An asparagine at the end of a helix, just ahead of a glycine-valine loop, marked the binding site on the antirestriction protein ArdA from Leuconostoc. It offered a polar side chain beside a largely nonpolar surface near the C terminus of the target sequence, which may represent one domain of the protein.

Target sequence: MIKFSEIKIFVGAVNVPSLGQWFTLPVSPNRVTQVLTEKGAIGSGTGNEEIIISDYEAPFKIDPYESIVKLNNMVESAKRAVENGVDEQTLADLYSHG

Starting binder, an 87-residue helical miniprotein: SDEEFEKYRKKFENYGDVDEEGLDEFLQAAEDLIDFFREKAEEGEISPEDIVDLIDLFNDAMKKIEDDPEAQKKLLSAFNELLEELA

Structure prediction before any mutation:
């Protein structure tokens, strides 16, 4: 089982989803934008300003257009709950059914 | 997310420092909130956002009673039971 502390997403440009990078959650949306801009995947002159989550390693399904802010919050809350004694597999199962 | 949830959330958030007398009331409010989620789940009205809200409230409650391990143990036991029912 992939733990909430080990969740990673691959974020790329919508027009070229493979042109991107893996990020371990939580990750600042500004950092994601900065990295993809530096790679030439998005930004001025590329014709592409939208990002997509084209792959992930997580104990639940992640929508390709899911909010990174929302994912960060979910991951941080889940990690805290596990630290507080919540069963990690049970929690992962709950997120999977949503 | 709905009016009834927000009433329980406000009741829960309005607790300040938890002393011995306030602890029983705090745990009762937490139990009432757990019962609300159980009823909502039985009606098939639980959303992914509700799960996240529930987790956040649990974490906040555990923080408020961080100095009382026995209270934390009671809350965790009730919460784990709810989560297993929802899973």
């Amino acid at each position: 089982m992939i733990k909430f502390s080990e969740i990673k997403i691959f974020v790329g440009a919508v027009n070229v989803p493979s042109l991107g990078q893996w990020f371990t959650l939580p990750v600042s949306p500004n950092r994601v934008t900065q990295v993809l801009t530096e790679k030439g995947a998005i930004g001025s002159g590329t014709g592409n300003e939208e990002i997509i989550i084209s792959d992930y390693e997580a104990p639940f399904k992640i929508d390709p257009y899911e909010s990174i802010v929302k994912l960060n919050n979910m991951v941080e809350s889940a990690k805290r709950a596990v630290e507080n004694g919540v069963d990690e597999q049970t929690l992962a199962d709950l997120y999977s059914h949503g | 997310s709905d009016e009834e949830f927000e009433k329980y959330r406000k009741k829960f958030e309005n607790y300040g420092d938890v002393d011995e007398e306030g602890l029983d009331e705090f745990l009762q409010a937490a139990e009432d909130l757990i019962d609300f989620f159980r009823e909502k789940a039985e009606e098939g009205e639980i959303s992914p956002e509700d799960i996240v809200d529930l987790i956040d409230l649990f974490n906040d409650a555990m923080k408020k009673i961080e100095d009382d391990p026995e209270a934390q143990k009671k809350l965790l036991s009730a919460f784990n039971e709810l989560l297993e029912e929802l899973a």

All structures, and all gains, losses and neutral effects described here, were estimated by computation rather than measured.

In the starting model, the binder's third helix ran along the site. Its Pro48, Ile51, Val52 and Ile55 covered target Gly98, Leu94, Tyr95, Met74, Ser77 and Leu91. Binder Asp56 hydrogen-bonded to target Ser77, and Asn59 to target Asn84 and the backbone of Ser77 and Ala81. Binder Phe58, with Leu76, Phe79 and Leu83 from the fourth helix, surrounded target Val86. Each mutant was built on and compared with the best design so far, termed the reference.

The mutant combining Pro48Lys, Ile55Arg, Asn80Tyr and Ala87Glu showed a large loss of predicted affinity. The binder adopted a different pose. Where Ile55 had rested on target Ser77 and Leu91, Arg55 reached the backbone of target Tyr95 and His97, and Lys48 found no stable partner. Long, charged side chains probably suited this nonpolar stretch poorly.

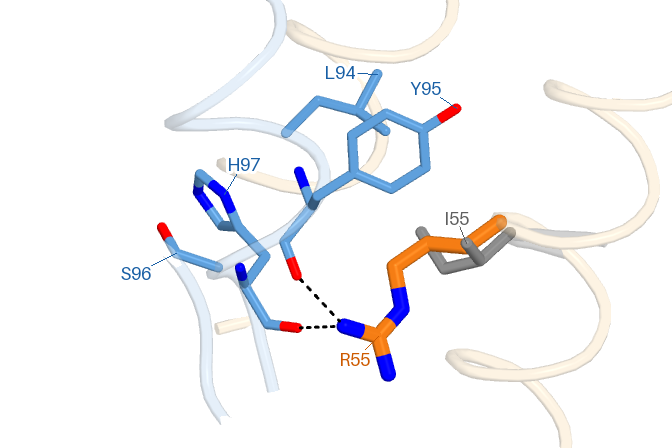
Ile55Arg near target Leu94, Tyr95 and His97, with the old binder overlaid on the new pose (old side chain gray, new one orange, target residues blue). These views use one predicted model apiece and draw its polar contacts as dashes; a bond that most other predictions lack is treated as absent in the text.

When Pro48Tyr, Ile51Phe, Phe79Gln and Asn80Trp were assessed together, the binder was predicted to underperform the reference by a wide margin. No reliable pose emerged. Three added aromatic rings may have crowded the interface, while glutamine replaced a ring that had covered target Val86.

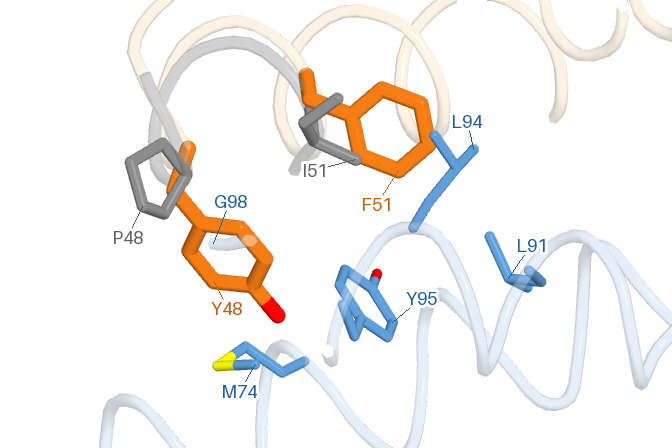
Pro48Tyr and Ile51Phe, overlaid on the earlier pose, near target Met74, Leu94, Tyr95 and Gly98.

As a result of Asp53Gly, Ile55Val and Glu84Arg, predicted affinity was neither gained nor lost. Val55 kept target Ser77 but no longer reached Leu91, while binder Val52 gained target Tyr95 and binder Asn80 bonded to the loop backbone. Gains and losses may have cancelled, and the reference was unchanged.

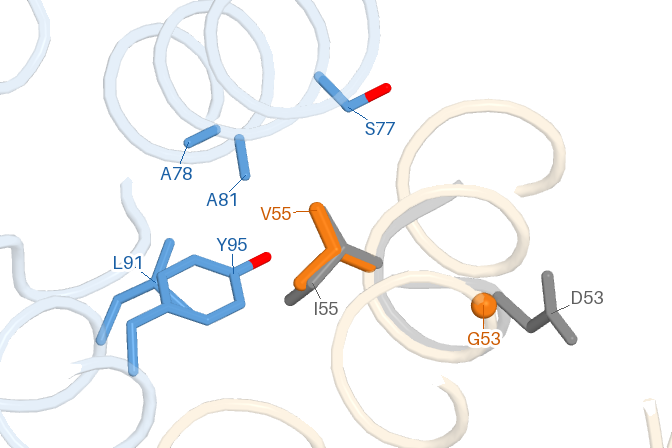
Ile55Val and Asp53Gly, with target Ser77, Ala81, Leu91 and Tyr95.

Engineered into the reference, Arg9Lys, Ala41Lys, Pro48Leu and Ile55Met tightened predicted binding. Whereas Pro48 had met only target Gly98, Leu48 lay against target Met74 and Tyr95, and Met55 added target Ala81 to the contacts of isoleucine. Neither lysine engaged the target. Broader nonpolar coverage was the likely benefit, although no replacement was isolated. This mutant became the reference.

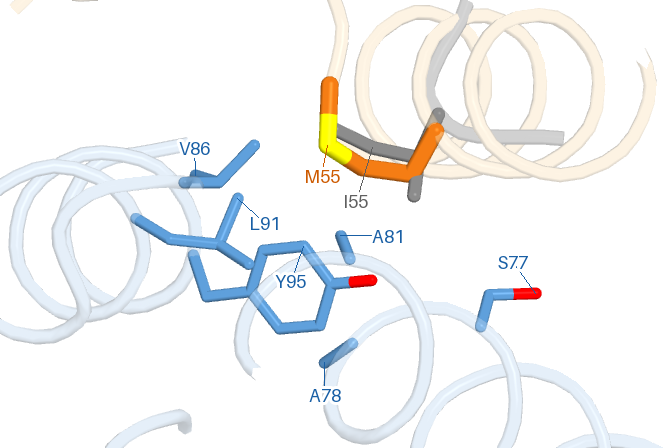
Ile55Met, with target Ser77, Ala81, Val86 and Leu91.

Ile51Val, Asp56Tyr, Asn80Asp and Leu83Ala yielded a binder expected to grip the target much less firmly. Val51 retained its contacts, but Tyr56 lost the hydrogen bond to target Ser77, and Asp80 lost that to the backbone of target Asp87. Ala83 only grazed the surface, where leucine had covered target Val86 and Leu94. Polar and nonpolar attachments thus appeared to weaken together.

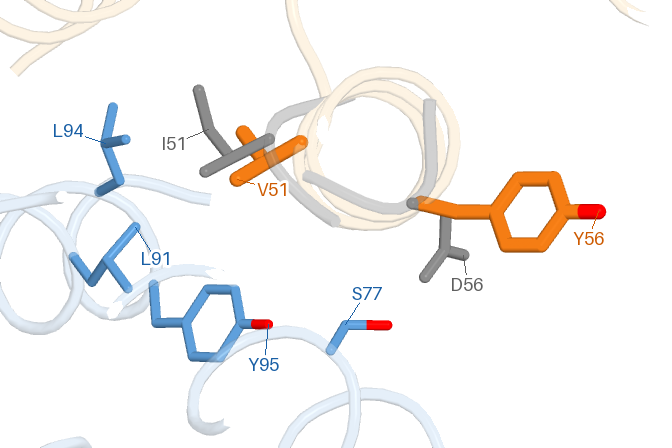
Ile51Val and Asp56Tyr, with target Ser77, Leu94 and Tyr95.

The mutant carrying Ile46Phe, Leu48Gln, Phe58Pro and Asn59Gly showed a loss of predicted affinity. Gly59 gave up the asparagine's hydrogen bonds, and Pro58 kept target Val86 but not Ala81 or Asn84. Both residues also tend to destabilize helices. New contacts, from Phe46 to target Leu94 and from Gln48 to target Lys70, apparently did not compensate.

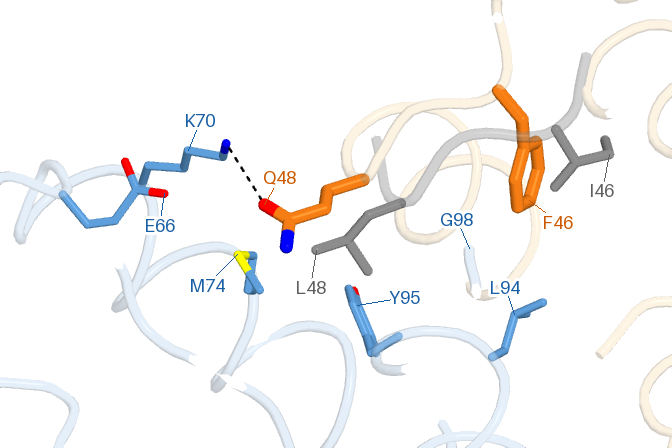
Leu48Gln and Ile46Phe, with target Lys70, Met74, Leu94 and Tyr95.

Assessed with Glu49Tyr, Asn59Gln, Asn80Trp and Glu84Gln, the binder was predicted to fall far short of the reference. It could not be placed with confidence. Both replaced asparagines had bonded to the target backbone, an arrangement that longer or bulkier side chains may have been unable to reproduce.

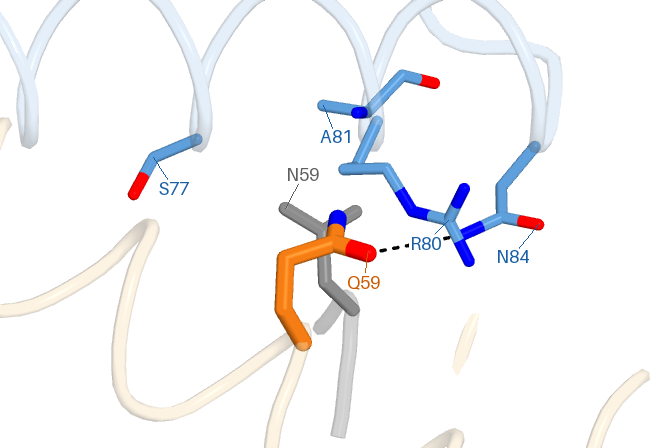
Asn59Gln, with target Ser77, Arg80, Ala81 and Asn84.

Following Asp2Asn, Met55Val and Glu84Arg, computed affinity remained about level. Val55 held target Ser77 but relinquished Ala81 and Leu91, Arg84 merely brushed target Thr90, as glutamate had, and Asn2 made no lasting contact. The reach of methionine therefore seemed dispensable. The reference was retained.

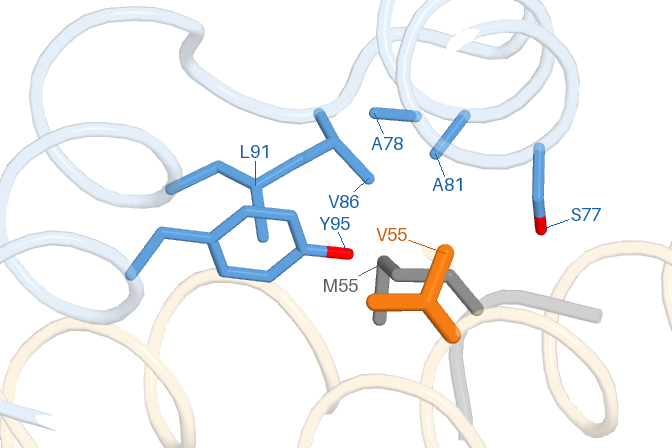
Met55Val, with target Ser77, Ala81 and Leu91.

Introduced together, Phe12Leu, Gly22Asn, Ile51Ala and Glu84Arg strengthened predicted binding. Ala51 still contacted target Leu94 and Tyr95 despite its smaller size. Binder Leu48 gained target Phe60, and Met55 shifted from target Ser77 and Ala81 toward Tyr95. Alanine may have let the helix settle differently, but the other replacements, which made little or no target contact, could also have contributed. All four were carried into the new reference.

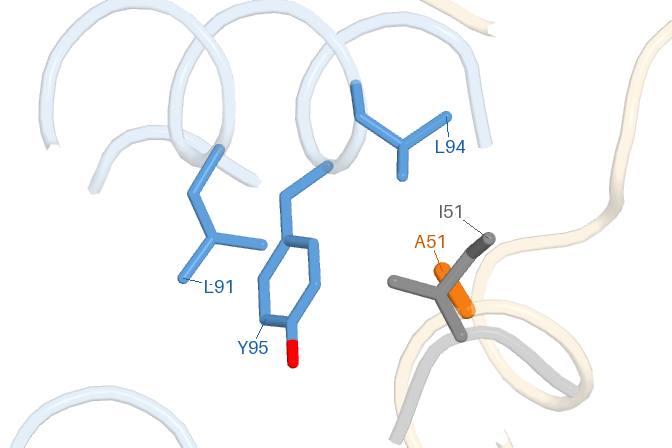
Ile51Ala, with target Leu91, Leu94 and Tyr95.

Val52Phe, Phe58Gln, Met62Thr and Leu86Met gave a binder with a far weaker modelled grip. Phe52 exchanged target Tyr95 for Ser77, and binder Leu48 lost target Phe60 and Met74, suggesting that the larger ring displaced the helix. Gln58 no longer covered target Ala81 or Val86, and Thr62 did not reach target Asn84.

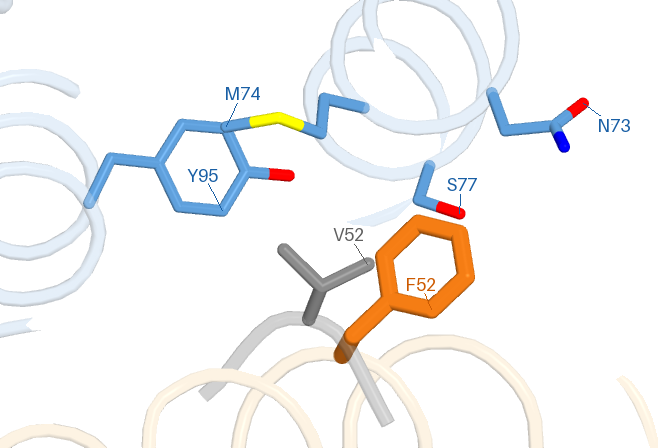
Val52Phe, with target Met74, Ser77 and Tyr95.

For the mutant with Ala51Ile, Asn59Gln, Leu86Val and Ala87Ser, the prediction was a large loss of affinity. Gln59 kept the bond to the backbone of target Ser77 and added one to Arg80, but lost those to Ala81 and Asn84. Glutamine's extra methylene probably misplaced the amide. With isoleucine back at position 51, the contacts of binder Leu48 with target Phe60 and of Met55 with target Tyr95 also disappeared.

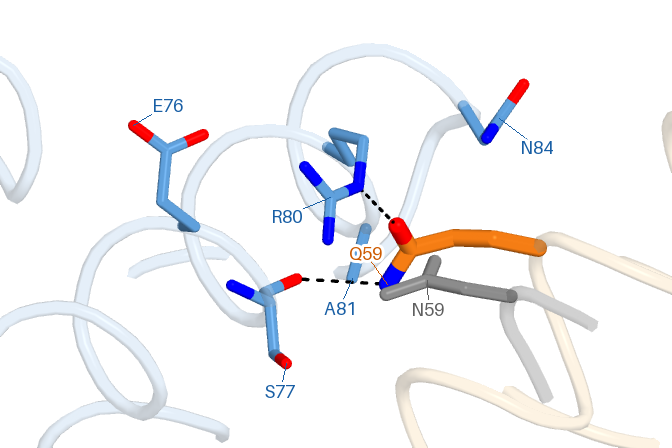
Asn59Gln, with target Ser77, Arg80, Ala81 and Asn84.

On assessment of Leu83Val, Arg84Ser and Leu86Tyr, the binder was predicted to perform far below the reference. Val83 lay on target Thr90 and Leu94 instead of Val86. Tyr86 pressed on target Leu94, while binder Ala87 lost that residue and Asn80 lost its bond to target Gly85. The fourth helix may have been seated less well against the loop.

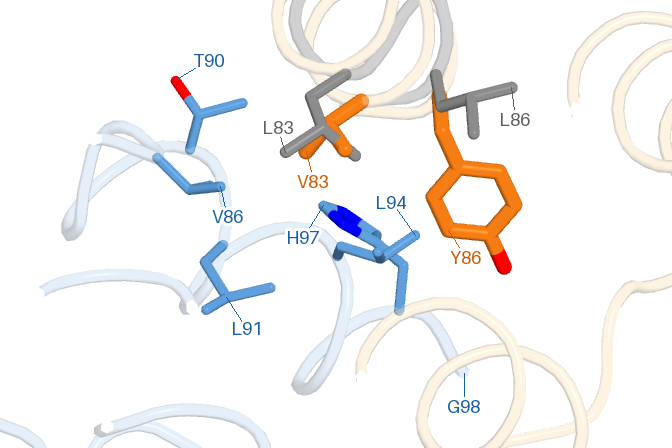
Leu83Val and Leu86Tyr, with target Val86, Thr90, Leu94 and His97.

As a result of Met55Ile, Asn59Phe, Arg84Met and Leu86Ala, much of the predicted affinity was lost. The model offered no dependable binding mode. Isoleucine had been accommodated at position 55 in the starting design, so a likelier cause was Phe59, whose ring could form none of the asparagine's hydrogen bonds.

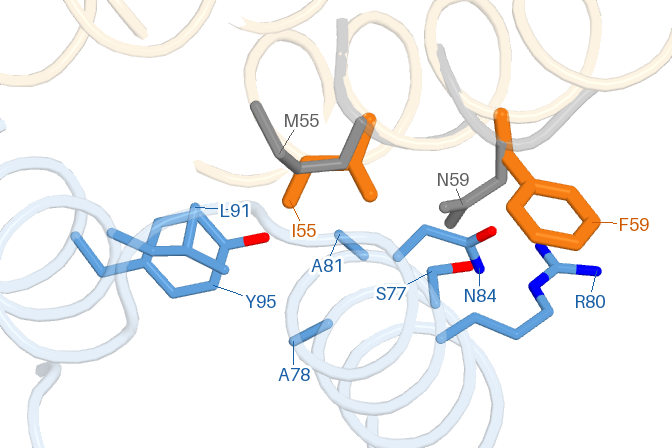
Asn59Phe and Met55Ile, with target Ser77, Arg80, Ala81, Asn84 and Leu91.

Built into the reference, Phe58Tyr, Asn80Phe and Arg84Tyr greatly loosened predicted binding. The pose was again uncertain. Phe80 could not replace the side-chain bonds to the backbone of target Gly85 and Asp87, and Tyr58 may have brought a hydroxyl into the close packing around target Ala81 and Val86.

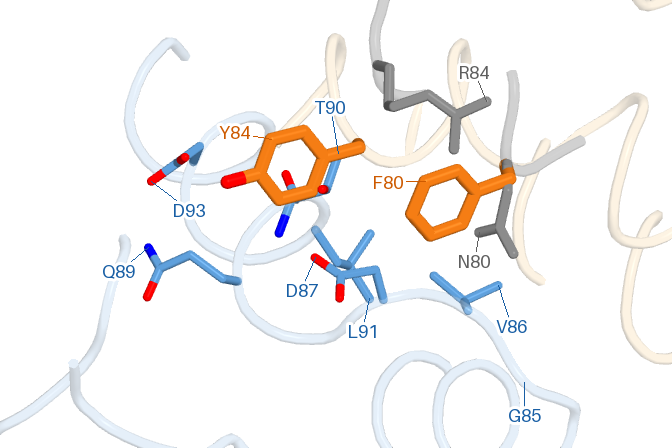
Asn80Phe and Arg84Tyr, overlaid on the earlier pose, near target Gly85, Val86, Asp87 and Thr90.

Glu49Gln, Ala51Asp, Arg84Glu and Ala87Asn produced a binder expected to hold the target far less firmly. No trustworthy complex was obtained. Ala51 had faced target Leu94 and Tyr95, where burying a carboxylate would probably be costly, and Asn87 put another polar group in place of an alanine that had touched target Leu94.

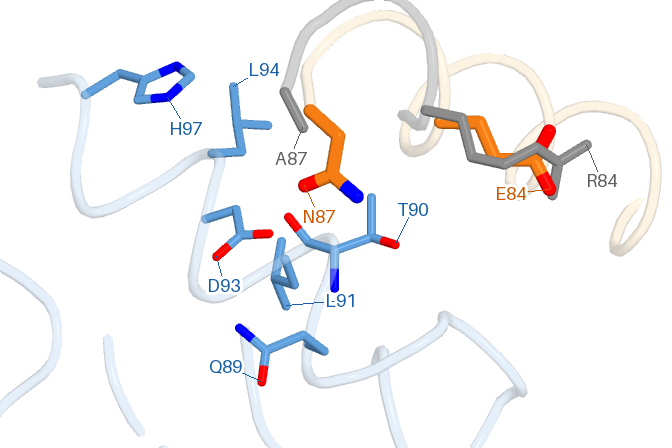
Ala87Asn and Arg84Glu, overlaid on the earlier pose, near target Thr90, Asp93, Leu94 and His97.

The mutant bearing Asp56Gln, Phe58Leu, Asn59Asp and Leu86Lys showed a steep drop in predicted affinity. Gln56 preserved the bond to target Ser77. Asp59 formed a salt bridge with target Arg80 and still bonded to Asn84, but lost the backbone bonds, plausibly because a carboxylate cannot donate hydrogen bonds to carbonyls. Leu58 only skimmed target Val86, which phenylalanine had covered along with Ala81 and Asn84.

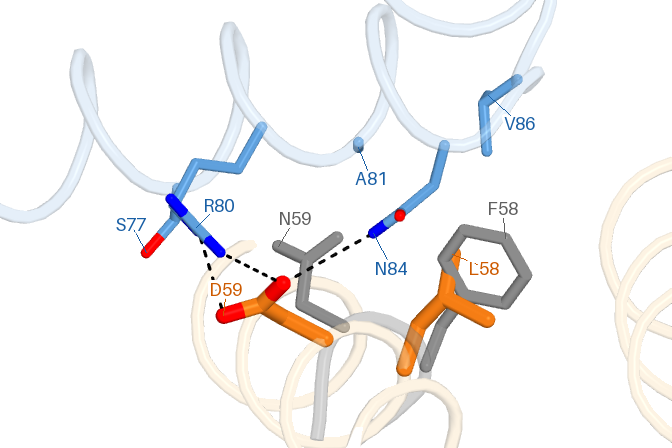
Asn59Asp and Phe58Leu, with target Ser77, Arg80, Ala81, Asn84 and Val86.

Evaluated with Glu45Asp, Leu76Ile and Leu83Glu, the binder was predicted to trail the reference substantially. Ile76 retained target Gly85 but not Asn84 or Val86. Glu83 also left target Val86 and lay close to target Asp93. The loss of nonpolar cover and the repulsion between like charges probably both contributed.

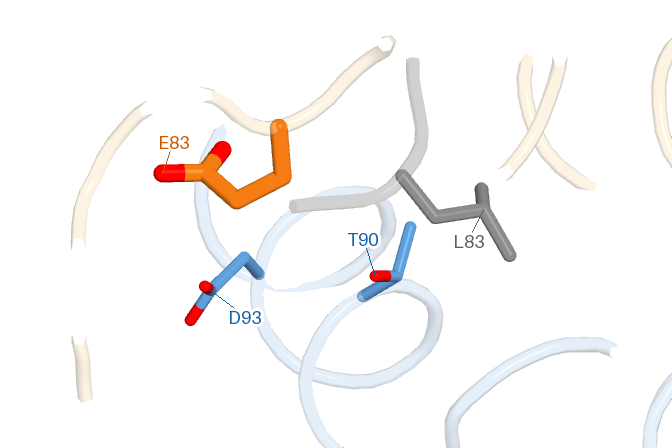
Leu83Glu near target Thr90 and Asp93, with the old binder overlaid on the new pose.

With Val52Ala, Phe58Asn and Phe79Trp, predicted affinity declined sharply. Ala52 kept target Met74 but lost Tyr95. Asn58 made only marginal contacts, and neither Trp79 nor binder Leu83 stayed on target Val86. A salt bridge from binder Glu49 to target Lys70 apparently could not offset the uncovering of that valine.

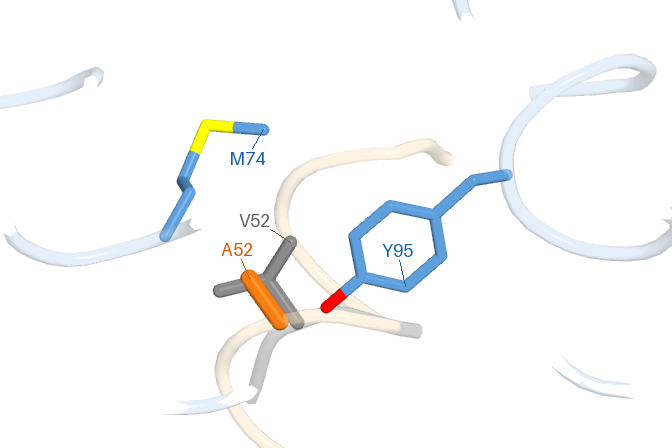
Val52Ala, with target Met74 and Tyr95.

Engineered into the reference, Glu3Lys, Asp53Gly and Met55Val tightened predicted binding. Val55 contacted target Ser77 and Tyr95, where methionine had contacted Leu91 and Tyr95, and neither Lys3 nor Gly53 engaged the target. The contacts did not explain the gain, particularly as valine had occupied position 55 in two neutral mutants. This mutant became the reference.

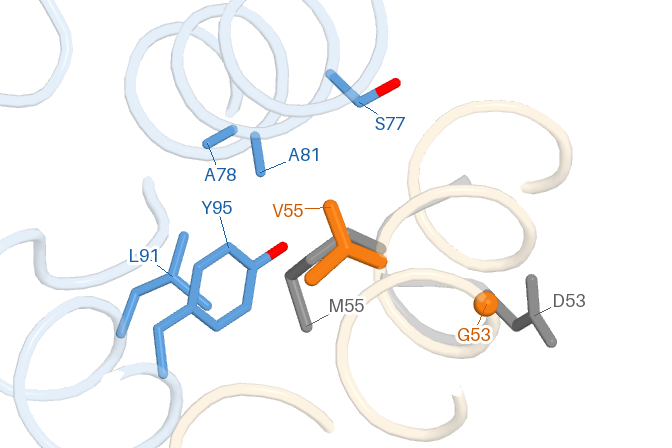
Met55Val and Asp53Gly, with target Ser77, Leu91 and Tyr95.

That design was the best overall, with a confidently modelled interface and predicted binding far stronger than that of the starting binder. It carried Glu3Lys, Arg9Lys, Phe12Leu, Gly22Asn, Ala41Lys, Pro48Leu, Ile51Ala, Asp53Gly, Ile55Val and Glu84Arg.

Final sequence: SDKEFEKYKKKLENYGDVDEENLDEFLQAAEDLIDFFREKKEEGEISLEDAVGLVDLFNDAMKKIEDDPEAQKKLLSAFNELLRELA

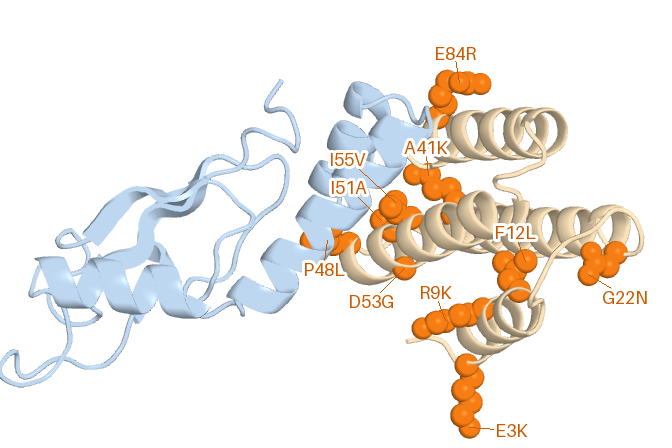
The final complex, with the target in pale blue, the binder in pale orange and the side chains that differ from the start as orange spheres.

Because replacements were always made in groups, the preferences at single positions remained inferences. Over target Phe60, Met74, Leu94 and Tyr95, the predictions favored aliphatic binder residues: leucine at 48, alanine at 51 and valine at 52. Position 55 accepted isoleucine, methionine or valine. Around target Val86, they favored a nonpolar enclosure of binder Phe58, Leu76 and Phe79, with Leu83 nearby, while Met62 covered target Asn84 and Leu86 and Ala87 lay on target Leu94.

The favored polar contacts came from short side chains. Binder Asn59 bonded to target Asn84 and the backbone of Ser77 and Ala81, Asp56 to target Ser77, and Asn80 to the backbone of target Gly85 and Asp87. Every mutant that replaced binder Phe58, Asn59, Asn80 or Leu83 fared worse. The predictions also argued against charged residues at binder positions 48, 51 and 55, aromatic rings at 48, 51, 52 and 80, an acid beside target Asp93, and new salt bridges obtained at the expense of backbone hydrogen bonds or cover for target Val86.